The target is an anti-sigma factor antagonist from Acidobacteriota, possibly a single domain of the full protein.

Target sequence: MSPRREKRNTVALEITLREQGDVTILDLNGRATIGLGNDLLNAKLRQVVDSGAKKLLINLAGMTQIDSSGISSVVRTFVTMERSNGSLKLLSPLGRVKEVLAVTRLLAAIPTFEDEAKALASFR

Starting nanobody, numbered sequentially along the chain: QVQLVESGGGLVQAGGSLRLSCAASGSISDFISVGWYRQAPGKQRELVAAIIFEELTKYADSVKGRFTLSRDNAKNTVYLQMNSLKPEDTAVYYCNVANYGEYWGQGTQVTVSS

Structure prediction before any mutation:
Amino acid sequence: MSPRREKRNTVALEITLREQGDVTILDLNGRATIGLGNDLLNAKLRQVVDSGAKKLLINLAGMTQIDSSGISSVVRTFVTMERSNGSLKLLSPLGRVKEVLAVTRLLAAIPTFEDEAKALASFR
Amino acid sequence: QVQLVESGGGLVQAGGSLRLSCAASGSISDFISVGWYRQAPGKQRELVAAIIFEELTKYADSVKGRFTLSRDNAKNTVYLQMNSLKPEDTAVYYCNVANYGEYWGQGTQVTVSS
Repeated sequence: MSPRREKRNTVALEITLREQGDVTILDLNGRATIGLGNDLLNAKLRQVVDSGAKKLLINLAGMTQIDSSGISSVVRTFVTMERSNGSLKLLSPLGRVKEVLAVTRLLAAIPTFEDEAKALASFR
Repeated sequence: QVQLVESGGGLVQAGGSLRLSCAASGSISDFISVGWYRQAPGKQRELVAAIIFEELTKYADSVKGRFTLSRDNAKNTVYLQMNSLKPEDTAVYYCNVANYGEYWGQGTQVTVSS
């Protein structure tokens, strides 16, 4: 039986973790859609919460697509962090991602910034 | 496609209460957000309240503590309990559900007399 050729590692979403002072920054690049991208996003968000991070900034500037599962992961993480006296904030949603987050009211409910320096200052 | 039908609007004295209902023709549990907007004469449509993924509820500052948004997924219905109504709450209230697109009802008039 021939294996399927499409088992190569094709990353739909890359997540880079940065730290600036006590703020954890996740840079999301690519797509958070059903499948591997959403699994990676959910796993990383869970790891950040379980590590005890209190200040989380999610950089959406490189995200080209997010579906309902990805949005749900962000919302659950926001609620969890608020309950533990932490904060989750968004940075630079663009294009289609910005549209869906606006229509679903996340941009009204979760603090969102267009400038990283301003976002970081808001945690102080 | 989903269709939304609002009910429960009407004329009420200041300090009174109304409960708005929004019946959906399909499942509302598939939408990222469900909620209510309003538009007063000469003003832009504004968010009143929304539930996002059943986890997060956002209220406009002007209605916090007076309005309560809820949903019943089994009945595909969204509710807005409006207490301590003020004349400035007078508006057409619109039900909204959203994911990648959004759907609106026709609106129901709420008029609060002093």

All structures and binding outcomes described here came from computation, and none was measured.

The first mutant, A50R, replaced a small CDR2 residue that rested against the target's Arg105. Predicted binding was weaker, and the complex could not be modelled with confidence. A long, positive side chain beside another arginine may have caused both crowding and repulsion. The starting nanobody remained the working design.

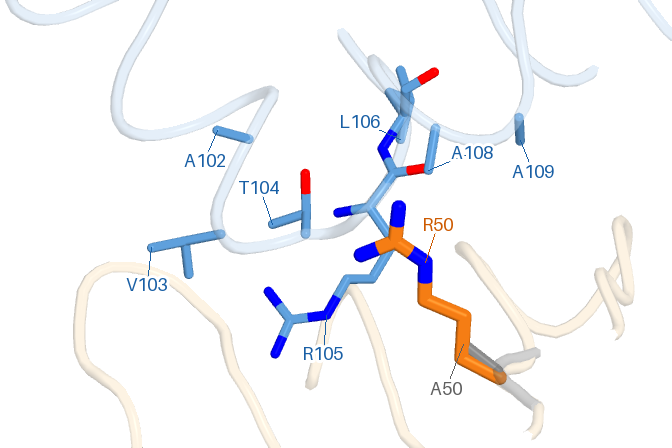
A50R overlaid on the earlier pose near target Thr104, Arg105 and Leu106, with the old side chain gray, the new one orange and target residues blue. The close-ups each come from a single predicted structure, whose polar contacts are dashed; the text follows the consensus of the predictions, so the two can differ.

S33G/Y100V changed two binder loops. Ser33 in CDR1 had touched the target's Thr104, while Tyr100 in CDR3 had lain against target Val100 and hydrogen-bonded to the backbone of Ile66. The pair was predicted to be harmful and gave no dependable binding geometry. Both swaps removed side-chain bulk and a hydroxyl, so either could have been responsible.

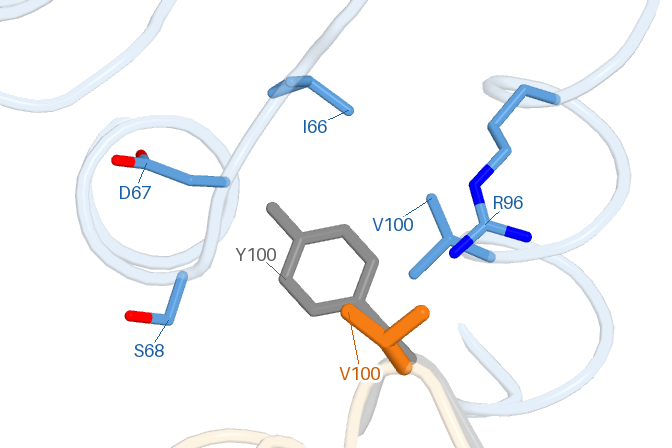
Y100V superimposed on the earlier pose, with target Ile66, Ser68 and Val100.

N99L put a hydrophobic residue in CDR3, where asparagine had only grazed the target's Val103 and Thr104. The modelled interaction got weaker, and the nanobody's placement became uncertain. Such faint original contacts did not explain the loss.

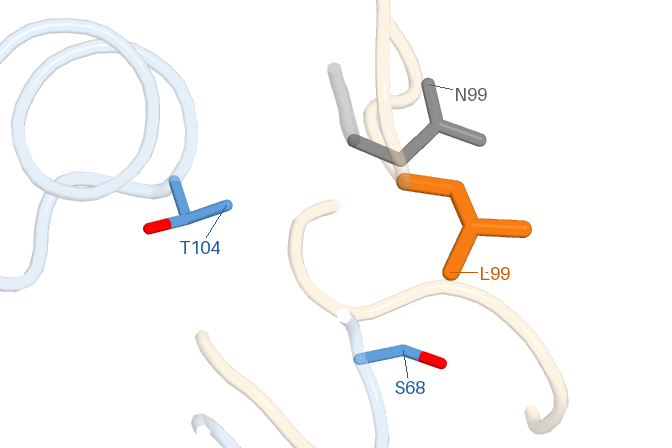
N99L beside target Ser68 and Thr104.

I32L/Y100F combined two conservative swaps. The binder's Ile32 had nestled against target Ser68, Ile71 and Thr104, and its Tyr100 had reached Ile66 and Val100. Predicted binding weakened, with no reliable pose. Altered branching at position 32 or the missing hydroxyl at 100 might have mattered, but the two effects could not be separated.

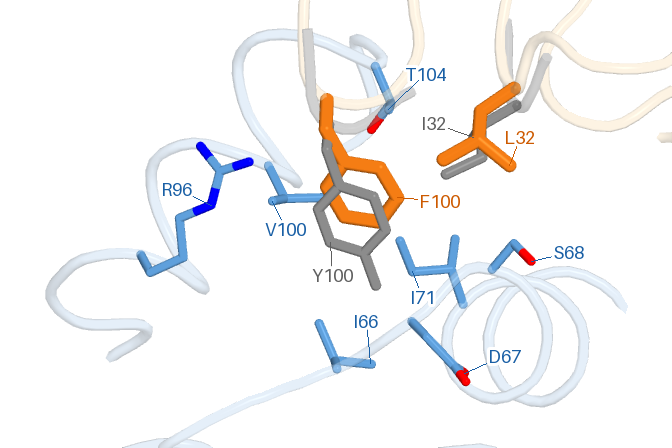
I32L and Y100F among target Ile66, Ser68, Ile71, Val100 and Thr104.

I32L/E55I paired the same leucine with a swap in CDR2, where Glu55 had leaned on the target's helical Val75 and Arg76. This combination was predicted to be harmful, leaving the binding mode unresolved. Its sharing of I32L with the previous mutant cast suspicion on that swap without proving it at fault.

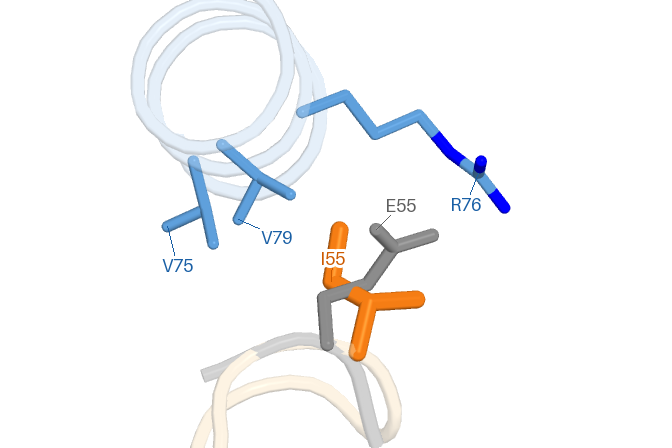
E55I next to target Val75, Arg76 and Val79.

In E55M/A98K, methionine replaced that glutamate, and lysine replaced a CDR3 alanine that had touched the target's Val103. The modelled interaction weakened and no trustworthy complex emerged. A long, charged lysine may have fitted poorly against valine, though the methionine was not tested separately.

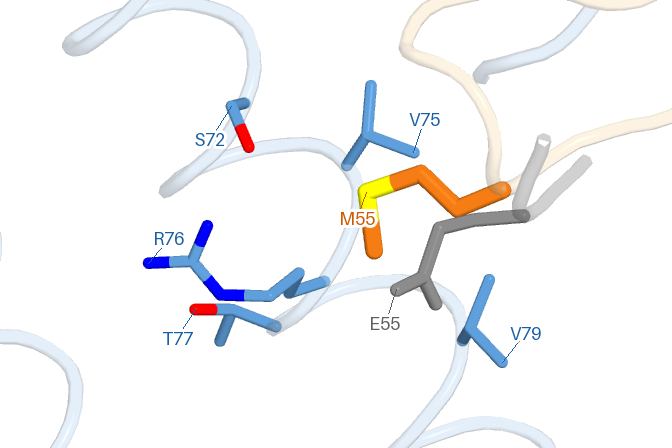
E55M laid over the earlier pose, near target Val75, Arg76 and Val79.

E102D shortened the CDR3 glutamate that formed a salt bridge with the target's Arg105. Although the charge was preserved, predicted binding was weaker and the pose was in doubt. Aspartate is one methylene shorter, and its carboxylate may have fallen short of the arginine.

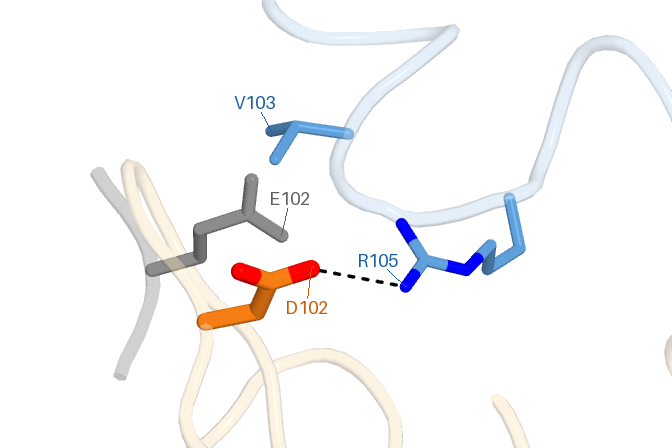
E102D with target Val103 and Arg105.

Y100R changed only the binder tyrosine that contacted the target's Val100 and Ile66 backbone. The swap was predicted to be harmful, and the nanobody found no convincing position. Together with the valine and phenylalanine mutants, this suggested that the site suited an aromatic ring bearing a hydroxyl.

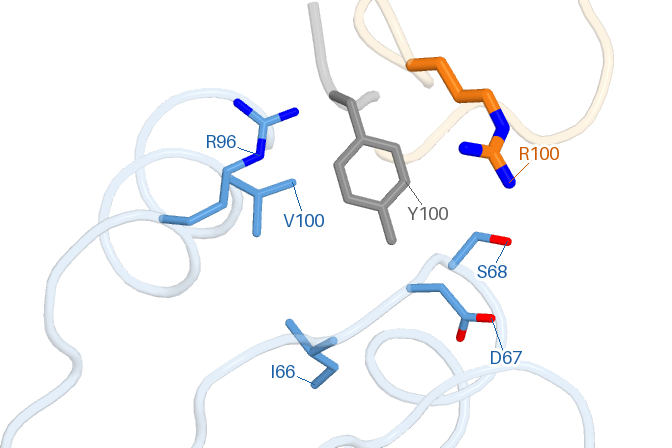
Y100R placed on the earlier pose, with target Ile66, Asp67 and Val100.

F53L/N96R altered the binder's Phe53, which had covered target Ser68, Ile71 and Ser72, and its Asn96, which had hydrogen-bonded to Arg105. The modelled interaction got weaker, without a well-defined complex. Another positive charge near Arg105 was a plausible cause, although the leucine could also have contributed.

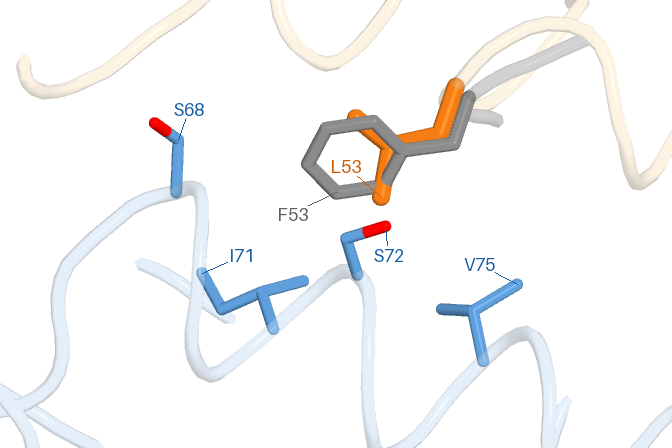
F53L facing target Ser68, Ile71 and Ser72.

I32V/I52L reshaped two binder isoleucines: Ile32, against target Ser68, Ile71 and Thr104, and Ile52 in CDR2, against Arg105 and Leu106. Weaker binding was predicted, and the docking was unreliable. Both side chains stayed hydrophobic, so a poorer fit at one or both positions seemed likely.

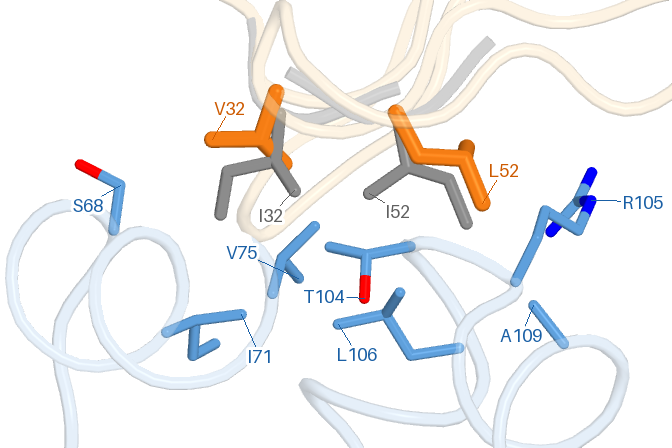
I32V and I52L near target Ile71, Thr104, Arg105 and Leu106.

I52L/F53Y again changed the isoleucine beside the target's Arg105 and Leu106, and added a hydroxyl to the ring lying over Ser68, Ile71 and Ser72. The swaps were predicted to be harmful together, and no firm pose resulted. Leucine may have filled position 52 poorly, but it was never tried alone.

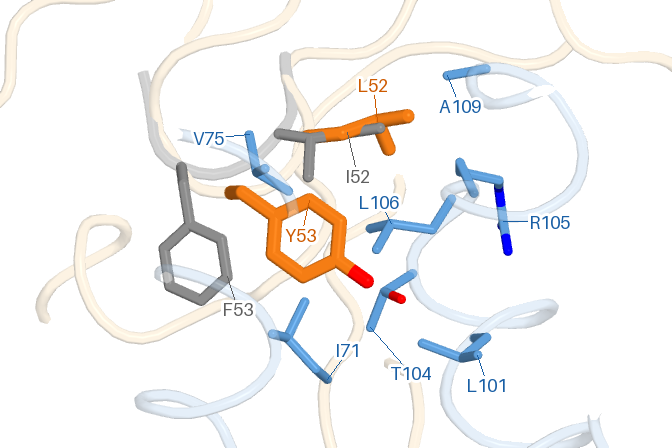
I52L and F53Y overlaid on the earlier pose, with target Ile71, Arg105 and Leu106.

L56D introduced an acid into CDR2 where leucine had met the target's Phe78 and Ala109. Predicted binding fell, as did confidence in the pose. A carboxylate on this nonpolar patch would probably have shed water without gaining a partner.

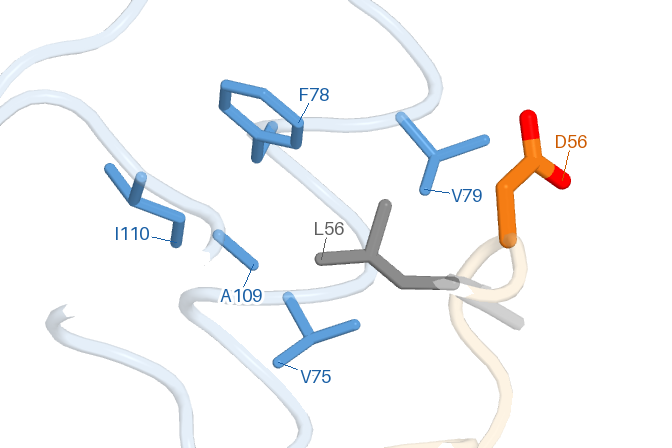
L56D against target Phe78, Val79 and Ala109.

G101A added a methyl group to a CDR3 glycine that just brushed the target's Val103. The swap was predicted to be harmless, leaving modelled binding about the same. The alanine made no lasting target contact, which probably explained the tolerance, while the binder's Tyr100 moved its hydrogen bond from the backbone of target Ile66 to that of Ser68. The working design was still the starting sequence.

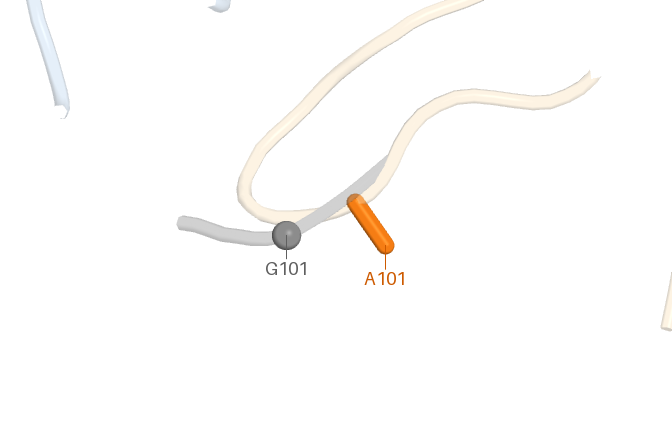
G101A, with no target residue near enough to be drawn.

F53D/E55I replaced the phenylalanine over the target's Ser68, Ile71 and Ser72 and the glutamate beside Val75 and Arg76. Predicted binding was much stronger, and this mutant became the working design. Asp53 hydrogen-bonded to target Ser72 and touched Val75, while Ile55 lay along Val75, Arg76 and Val79. The binder's Leu56 also reached Val79, and its Tyr100 switched its hydrogen bond from the Ile66 backbone to that of Ser68.

The pair seemed to match the chemistry of the helix better, placing a polar group at the serine and a hydrocarbon at the valines. Neither swap could take the credit alone, and E55I had earlier been part of a mutant with weaker predicted binding.

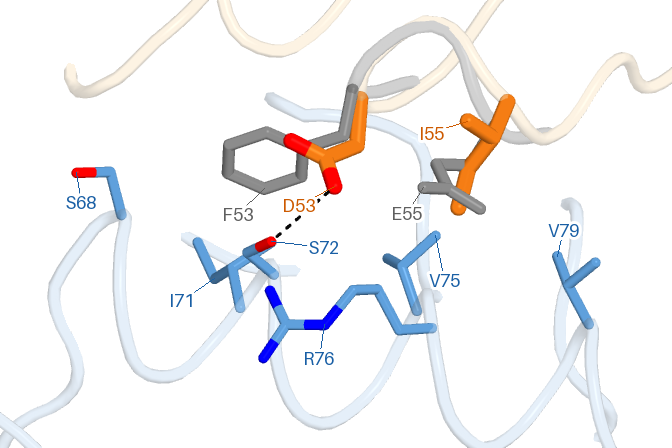
F53D and E55I along target Ser72, Val75, Arg76 and Val79.

I52W enlarged the binder residue that sat against the target's Arg105 and Leu106. The modelled interaction got stronger, and the swap joined the working design. Trp52 kept both contacts, reached Ala109 and hydrogen-bonded to the Thr104 backbone. The binder's Ser33 and Lys58 gained hydrogen bonds to the backbones of target Thr104 and Ala109, respectively. In exchange, binder Tyr37 lost its hydrogen bond to Arg105, Ala50 lost touch with that arginine, and Leu56 left Ala109. Tryptophan probably suited the site because it offered a broad surface and a hydrogen-bond donor, neither of which isoleucine or leucine could supply.

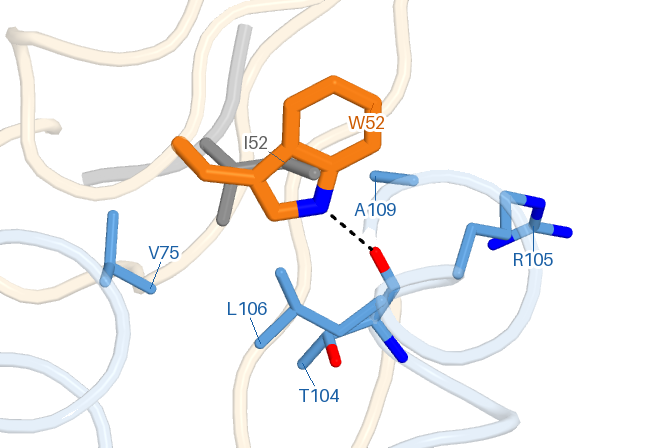
I52W beside target Thr104, Arg105, Leu106 and Ala109.

I32R/E102F replaced the isoleucine against target Ser68, Ile71 and Thr104, along with the glutamate that touched Val103 and paired with Arg105. The combination was predicted to be harmful and was dropped. Arg32 made hydrogen bonds to Ser68 and still met Ile71 and Thr104, but Phe102 only skimmed Val103 and Arg105. The binder's Asp53 also let go of Ser72, and Ser33 lost its bond to the Thr104 backbone. The new hydrogen bonds apparently could not repay these losses and the missing salt bridge.

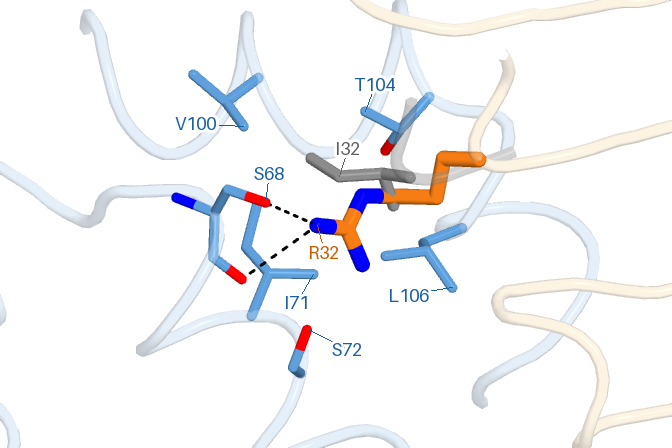
I32R among target Ser68, Ile71 and Thr104.

N99T swapped a binder asparagine that had only fleeting contact with the target's Val100, Val103 and Thr104. Predicted binding was far weaker, with no credible pose, and the asparagine was kept. The contacts offered no explanation, though threonine's branch close to the backbone may have disturbed the shape of CDR3.

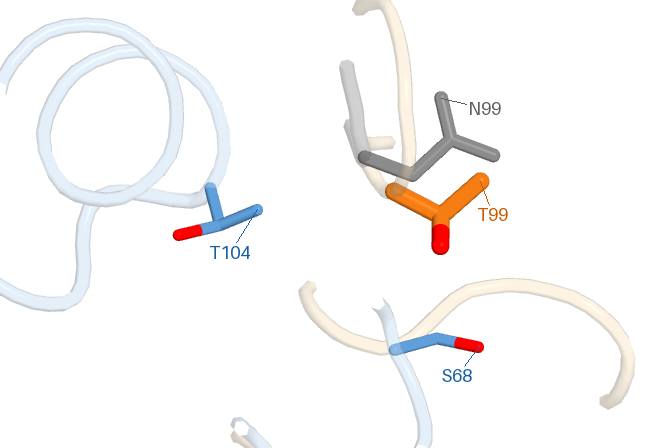
N99T near target Ser68 and Thr104.

N99L was then tried again at this lightly engaged position, now alongside Asp53, Ile55 and Trp52. The modelled interaction got much stronger, and the swap was carried forward. Leu99 settled against the target's Ser68, though one contact hardly explained so large a gain. Since the same swap had been predicted to harm the starting nanobody, the CDR2 changes may have positioned the binder so that leucine could fit.

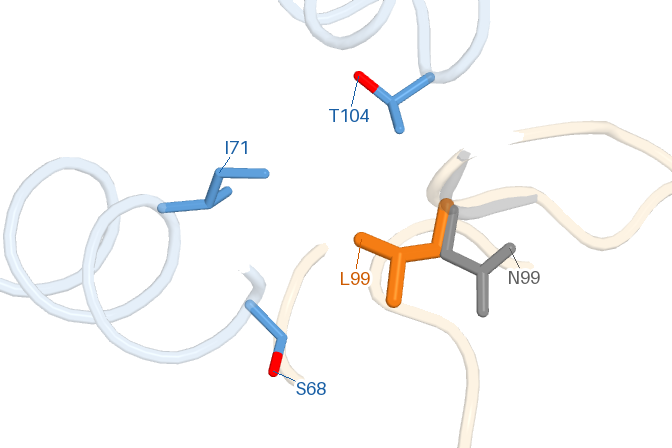
N99L with target Ser68, Ile71 and Thr104.

The best design overall was I52W/F53D/E55I/N99L, with a confidently modelled interface and far stronger predicted binding than the start.

Final sequence: QVQLVESGGGLVQAGGSLRLSCAASGSISDFISVGWYRQAPGKQRELVAAIWDEILTKYADSVKGRFTLSRDNAKNTVYLQMNSLKPEDTAVYYCNVALYGEYWGQGTQVTVSS

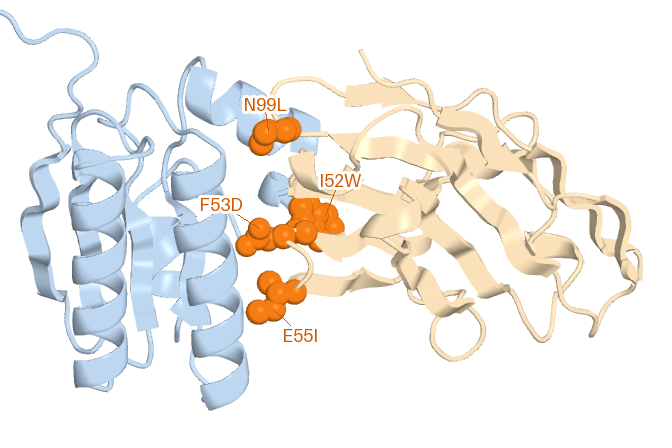
The whole final complex, with the target pale blue, the binder pale orange and the changed side chains as orange spheres.

The predictions favored a binder that engaged two stretches of this target. Along the helix from Ser68 to Val79, they favored aspartate at binder position 53, which in the final model bonded to Ser72 and formed a salt bridge with Arg76. It was paired with hydrophobic residues at 55 and 56 covering the target's Val75, Phe78 and Val79. Around target Val103 to Ala109, they favored tryptophan at 52, a full-length glutamate at 102 for Arg105, and backbone hydrogen bonds from Ser33 and Lys58. Between these stretches, the preferred binder residues were Ile32, Tyr100 and, once CDR2 had been remodelled, Leu99.

The same predictions argued against positive charge near the target's Arg105, an acid at binder position 56, a shorter acid at 102, threonine at 99 and replacing Tyr100. They also showed that a swap's value could depend on the rest of the interface.